Student: The target is a MIP18 family-like domain-containing protein from Schistosomatidae: MLENLNPTLHAPTKPRLNKPSVNLNDFNWDGEREPINAAEIFDHIRDIQDPEHPHSLEVLGVLNDEWIHVNDEESWVCVEYSPTIPGCSMATLIGLAIKVKLIRSLPRRFKIEVKVKPGTHDTEDDINKQLADKERVAAALENPALVKLVNNCLTVPSD

The starting minibinder is: QKEALKKLSKDDKEEIIDFLDEILYLVYDMMRTGSNVYRLKRIKDIFIELIVKLKGVSNELQELLKDILKPLESGDYKKAIKIIRDFIKDIKNA

This is the structural model for those sequences.
């Protein structure tokens, strides 16, 4: 198992959109839905916890809002991520955690693609093939041990 | 009285439950992160879809859905969760 013992940390560059009080009448309830964009996608995934380090994927430089591509009209999103080292043994788990977070957070019509950023991992082609295989991803998420690892990254209470 | 829920097909019940589960996840995630603007936009879109789906079934059911909005506006997310879970339970039992 390869582990990056001294990861480089990156300061967050974009604030989260929080309001101290919320008035739902400020949203246009009678209008068309607002499109989903890369900033929203990044807001959903930026705080996913790395499985091996006590840091978020944003802080570790694994995720960057510039590596997110959204086509709202076609209901499609692609997130590229960069493991901290080319030999990271947890790269597939990280990609799976990103995919699961977006499945849970986005409308069901959305097609979600998660890929290792080209040139950033020794086995990126195999990882990308695994993440793109819908039946393989579904089967992996029936494994309770793997689901527990994913939920820990997503900070879902273990009960 | 939940008589209108009995008029829903099995497929419609499952679809409504899926939408409510999605709202429920977004509310939990707002509580965890404090990041609410994007998530409230998605919750709004889901409510619009639910109101359309329930069109022609019951105004009473549409009013029940709107009861979820009040605690969301006041930031009482625990109350919103309770109302959502109770509604899911009523649909499953109908």
């Amino acid at each position: 198992m390869l582990e990056n013992l001294n990861p480089t940390l990156h300061a967050p560059t974009k604030p989260r959109l929080n309001k101290p009080s919320v008035n739902l009448n400020d949203f246009n309830w009678d209008g068309e839905r607002e499109p989903i964009n890369a900033a929203e996608i990044f807001d959903h995934i930026r705080d996913i916890q790395d499985p091996e380090h006590p840091h978020s994927l944003e802080v570790l430089g694994v995720l960057n809002d510039e590596w997110i591509h959204v086509n709202d009209e076609e209901s499609w999103v692609c997130v590229e991520y960069s493991p901290t080292i080319p030999g990271c043994s947890m790269a597939t788990l990280i990609g799976l955690a990103i995919k699961v977070k977006l499945i849970r957070s986005l409308p069901r019509r959305f097609k979600i693609e998660v890929k290792v950023k080209p040139g950033t991992h020794d086995t990126e082609d195999d990882i990308n093939k695994q993440l793109a295989d819908k039946e393989r991803v579904a089967a992996a998420l029936e494994n309770p041990a793997l689901v527990k690892l994913v939920n820990n990254c997503l900070t879902v209470p273990s009960d | 009285q939940k008589e209108a829920l009995k008029k829903l097909s099995k497929d419609d019940k499952e679809e409504i439950i899926d939408f409510l589960d999605e709202i429920l996840y977004l509310v939990y995630d707002m509580m965890r992160t404090g990041s609410n603007v994007y998530r409230l936009k998605r919750i709004k879109d889901i409510f619009i879809e639910l109101i359309v789906k329930l069109k022609g079934v019951s105004n009473e059911l549409q009013e029940l859905l709107k009861d979820i909005l009040k605690p969301l506006e006041s930031g009482d997310y625990k109350k919103a969760i309770k109302i959502i879970r109770d509604f899911i339970k009523d649909i499953k039992n109908a």

Tutor: All structures and outcomes here are computed predictions, not measurements.

Student: What does swapping the binder's asparagine 36 to isoleucine do?

Tutor: It ranks better and becomes the reference. This helix 3 residue trades a hydrogen bond with the backbone of target Lys19 for glancing contact with Leu17 and Asn18. That explains little, but the benefit may come from helix 2, which gains packing against target Lys101, Arg104 and Arg108.

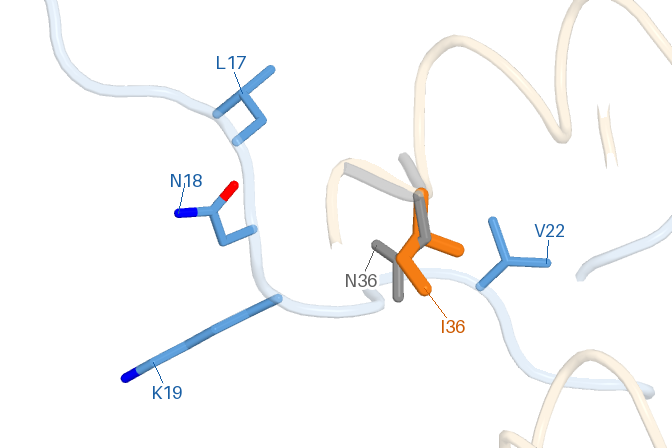
Asparagine 36 to isoleucine near target Leu17, Asn18 and Lys19, with the old side chain gray, the new orange and target residues blue. Here and below, any dashes link polar atoms that lie close in one sampled model; the text goes by what most predictions agree on, which may be fewer bonds.

Student: And lysine 41 to arginine with glutamate 73 to lysine?

Tutor: The modelled interface improves, so both carry forward. Arg41 keeps the contact with target Glu34 and adds Phe27, while Lys73 in helix 4 packs against target Leu24, which glutamate only grazed. Either swap could be responsible.

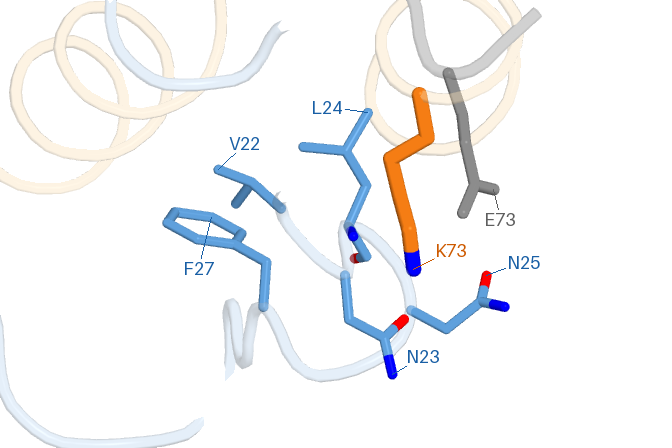
Glutamate 73 to lysine near target Leu24 and Phe27.

Student: What about aspartate 45 to tryptophan, glutamate 49 to leucine and leucine 69 to methionine?

Tutor: That variant ranks far lower, with no reliable placement on the target. In the reference, Asp45 forms salt bridges with target Arg33 and Arg109, Glu49 pairs with Arg109, and Leu69 touches Trp29. Removing two acids facing arginines is a plausible cause.

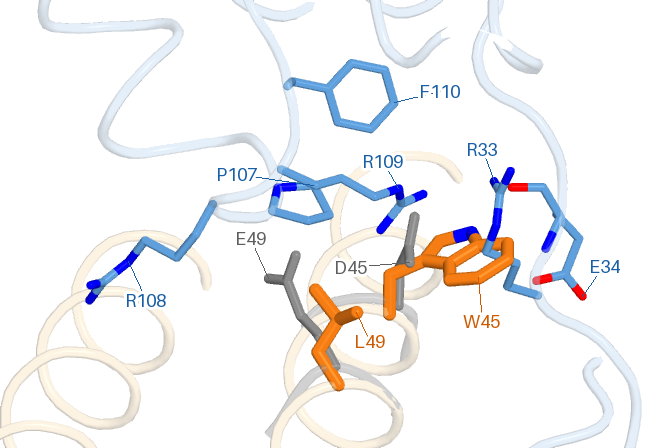
Aspartate 45 to tryptophan and glutamate 49 to leucine, overlaid on the reference pose near target Arg33 and Arg109.

Student: Isoleucine 36 to arginine with arginine 41 to tyrosine?

Tutor: It underperforms badly in silico, leaving the pose uncertain. Ile36 made only light contact, whereas Arg41 lay against target Phe27 and Glu34. Tyrosine gives up a positive charge beside that glutamate, though the new Arg36 could also be to blame.

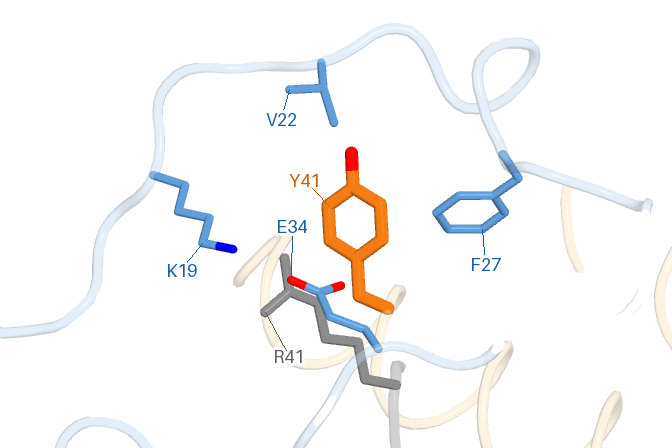
Arginine 41 to tyrosine near target Phe27 and Glu34.

Student: How do leucine 26 to glutamine and leucine 40 to phenylalanine fare?

Tutor: They rank worse. In helix 2, Gln26 replaces packing on target Ser105 with a hydrogen bond to its backbone. Phe40 adds target Val22 to Phe27 and Trp29. Meanwhile binder Glu22 loses target Arg104, so the new contacts may come at the expense of fit elsewhere.

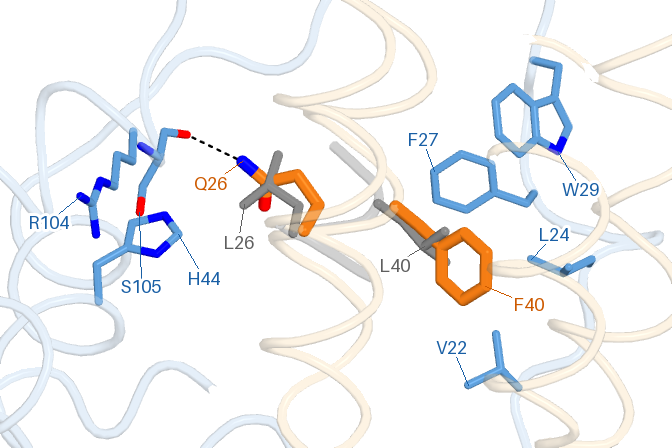
Leucine 40 to phenylalanine and leucine 26 to glutamine near target Phe27, Trp29 and Ser105.

Student: Phenylalanine 19 to asparagine?

Tutor: The modelled interaction gets much weaker. The helix 2 ring rested against target Arg108, which asparagine scarcely reaches, and binder Arg32 loses its salt bridge to target Asp47. A large nonpolar side chain may help seat this helix.

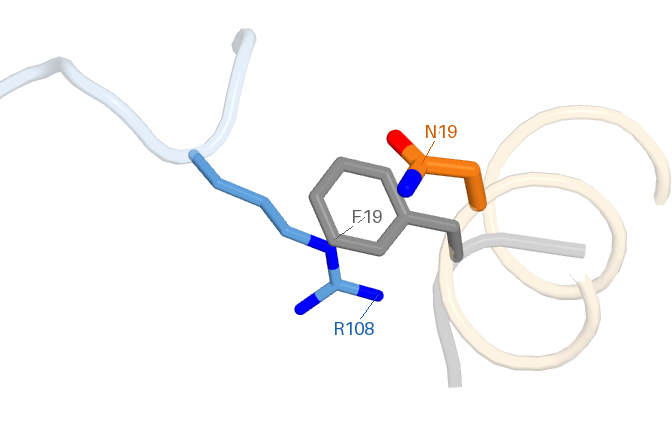
Phenylalanine 19 to asparagine near target Arg108.

Student: What happens with isoleucine 36 to glutamate?

Tutor: The ranking holds about level, and the reference stays. Glutamate packs on target Leu24, which isoleucine only brushed, so this position apparently need not be hydrophobic.

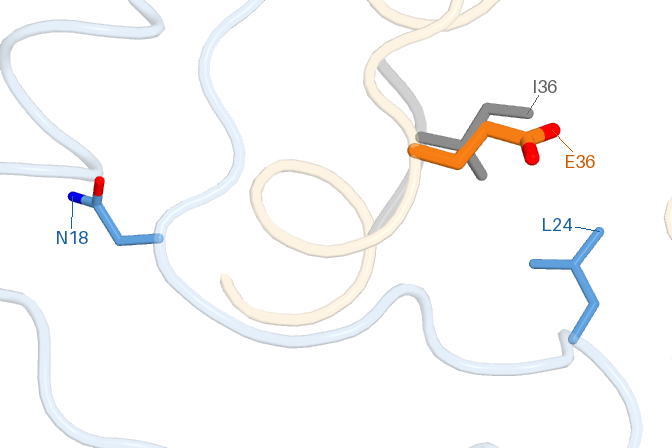
Isoleucine 36 to glutamate near target Asn18 and Leu24.

Student: Glutamate 22 to aspartate, glutamate 49 to leucine and leucine 65 to alanine?

Tutor: They rank much the same and are not kept. Asp22 retains the salt bridge to target Arg108 but loses Arg104, and Ala65 still touches target Trp29. Leu49 gives up the bonds to target Arg108 and Arg109. Since that is tolerated here, the earlier collapse more likely involved Trp45 or Met69.

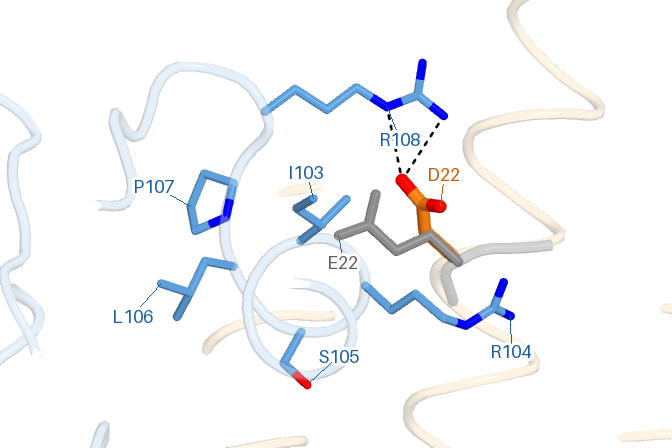
Glutamate 22 to aspartate near target Arg104 and Arg108.

Student: And tyrosine 25 to glutamate with tyrosine 38 to glutamate?

Tutor: The modelled interface deteriorates sharply, and no dependable pose emerges. Tyr25 hydrogen-bonded to target Lys101 and packed on Arg104, while Tyr38 covered target Leu17, Ala39, Glu40 and Asp43. Both rings are gone, and Glu38 would probably be repelled by those acids.

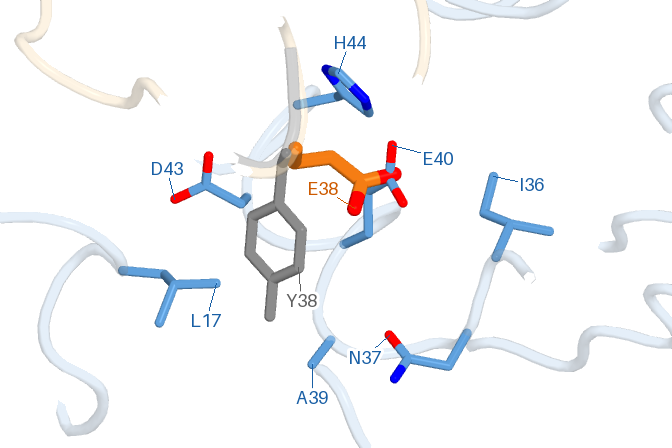
Tyrosine 38 to glutamate, overlaid on the reference pose near target Glu40 and Asp43.

Student: What of glutamate 22 to glutamine, leucine 40 to isoleucine and isoleucine 48 to leucine?

Tutor: This variant outperforms the reference in silico and replaces it. Gln22 exchanges the salt bridge with target Arg108 for hydrogen bonds to the backbone of Ile103, Arg104 and Leu106. Unlike a carboxylate, its amide can donate to backbone carbonyls. Ile40 shifts from target Trp29 to Asp26 while keeping Phe27, and Leu48 picks up Trp29. Binder Arg41 also gains a salt bridge to target Asp26. No single swap can take the credit.

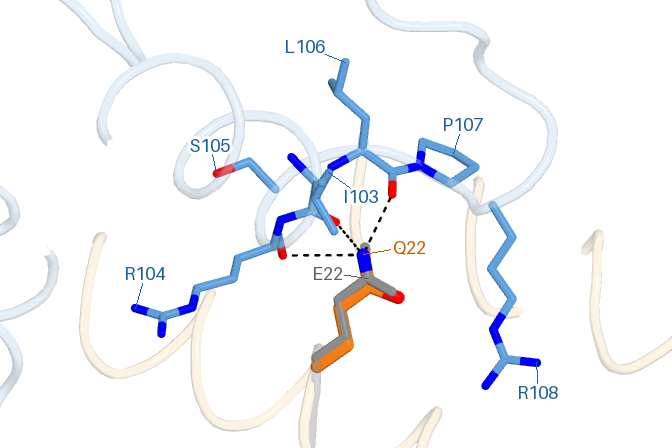
Glutamate 22 to glutamine near target Ile103, Arg104 and Leu106.

Student: Glutamine 22 to phenylalanine, leucine 26 to threonine and leucine 69 to proline?

Tutor: It ranks lower. Phe22 packs on target Ser105 and Leu106 but cannot make glutamine's hydrogen bonds, and Thr26 loses hold of Ser105. Pro69 moves from target Phe27 and Asn28 to Trp29, and may distort helix 4.

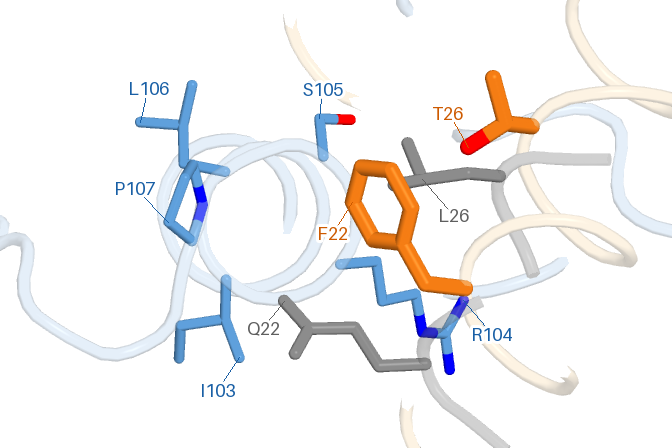
Glutamine 22 to phenylalanine and leucine 26 to threonine near target Arg104, Ser105 and Leu106.

Student: Lysine 44 to leucine, isoleucine 46 to tyrosine and lysine 73 to valine?

Tutor: The modelled interaction weakens greatly. Lys44 hydrogen-bonded to the backbone of target Asp26 and Asn28, whereas leucine only packs, on Leu24 and Phe27. Tyr46 keeps target Leu106 and Pro107 and adds a bond to Ser105's backbone, while Val73 switches from target Phe27 to Leu24. Lost anchoring or crowding by tyrosine could explain the drop.

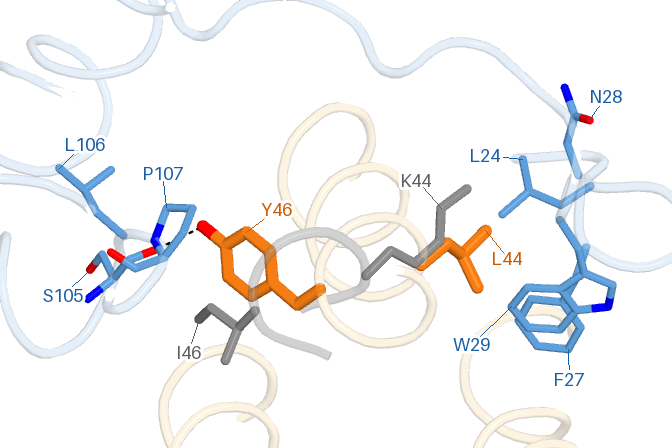
Lysine 44 to leucine and isoleucine 46 to tyrosine near target Asn28, Trp29 and Leu106.

Student: How about glutamate 15 to glycine with arginine 41 to lysine?

Tutor: The ranking barely moves, so neither carries forward. Salt bridges to target Arg108 and Asp26, respectively, disappear and seem dispensable. Lys41 still offers a positive charge beside target Glu34.

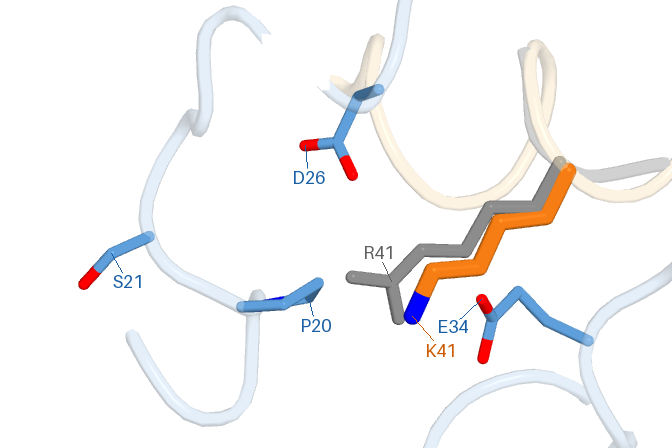
Arginine 41 to lysine near target Asp26 and Glu34.

Student: Lysine 66 to valine?

Tutor: The modelled interface is essentially unchanged, and so is the reference. Both side chains pack on target Trp29 from helix 4, suggesting the charge matters little.

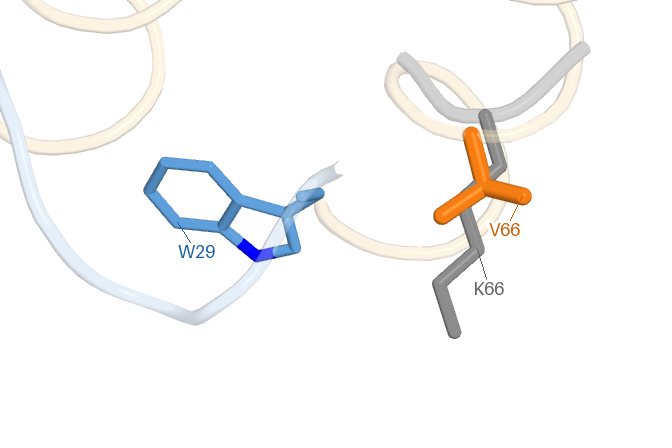
Lysine 66 to valine beside target Trp29.

Student: And valine 37 to threonine?

Tutor: It ranks about equally and is not adopted. Threonine, similar in shape but more polar, keeps target Pro20 and loses Val22 at little apparent cost.

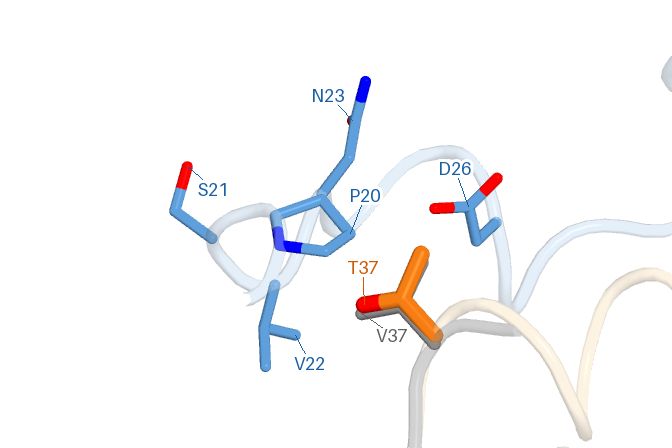
Valine 37 to threonine near target Pro20 and Val22.

Student: Which design is best overall?

Tutor: The one carrying Gln22, Ile36, Ile40, Arg41, Leu48 and Lys73, which ranks far higher than the start and has a confidently predicted interface: QKEALKKLSKDDKEEIIDFLDQILYLVYDMMRTGSIVYRIRRIKDIFLELIVKLKGVSNELQELLKDILKPLKSGDYKKAIKIIRDFIKDIKNA

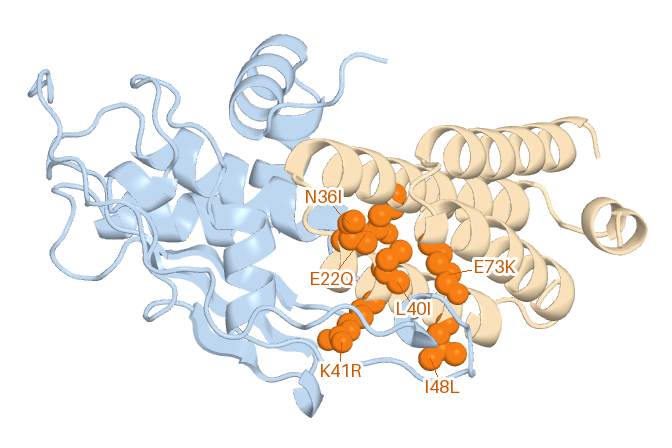
The final complex, with the target pale blue, the binder pale orange and changed side chains as orange spheres.

Student: So what does this target want from a binder?

Tutor: On helix 2, the predictions favor phenylalanine at 19, glutamine at 22 for the backbone around target Arg104, tyrosine at 25 against Lys101, and leucine at 26 against Ser105.

On helix 3, they favor tyrosine at 38 over target Glu40 and Asp43, a positive charge at 41 near Glu34, lysine at 44 for the backbone around Asn28, and aspartate at 45 between Arg33 and Arg109. Aliphatic side chains at 40, 46 and 48 suit target Phe27, Leu106 and Trp29, with helix 4 adding packing on both aromatic rings.

Positions 15, 37, 49, 65 and 66 look more forgiving. The predictions disfavor asparagine at 19 and variants that replace both tyrosines with acids, put aromatics at 40, 41, 45 or 46, or place proline in helix 4. Most of these preferences come from combined swaps, so each individual role remains an inference.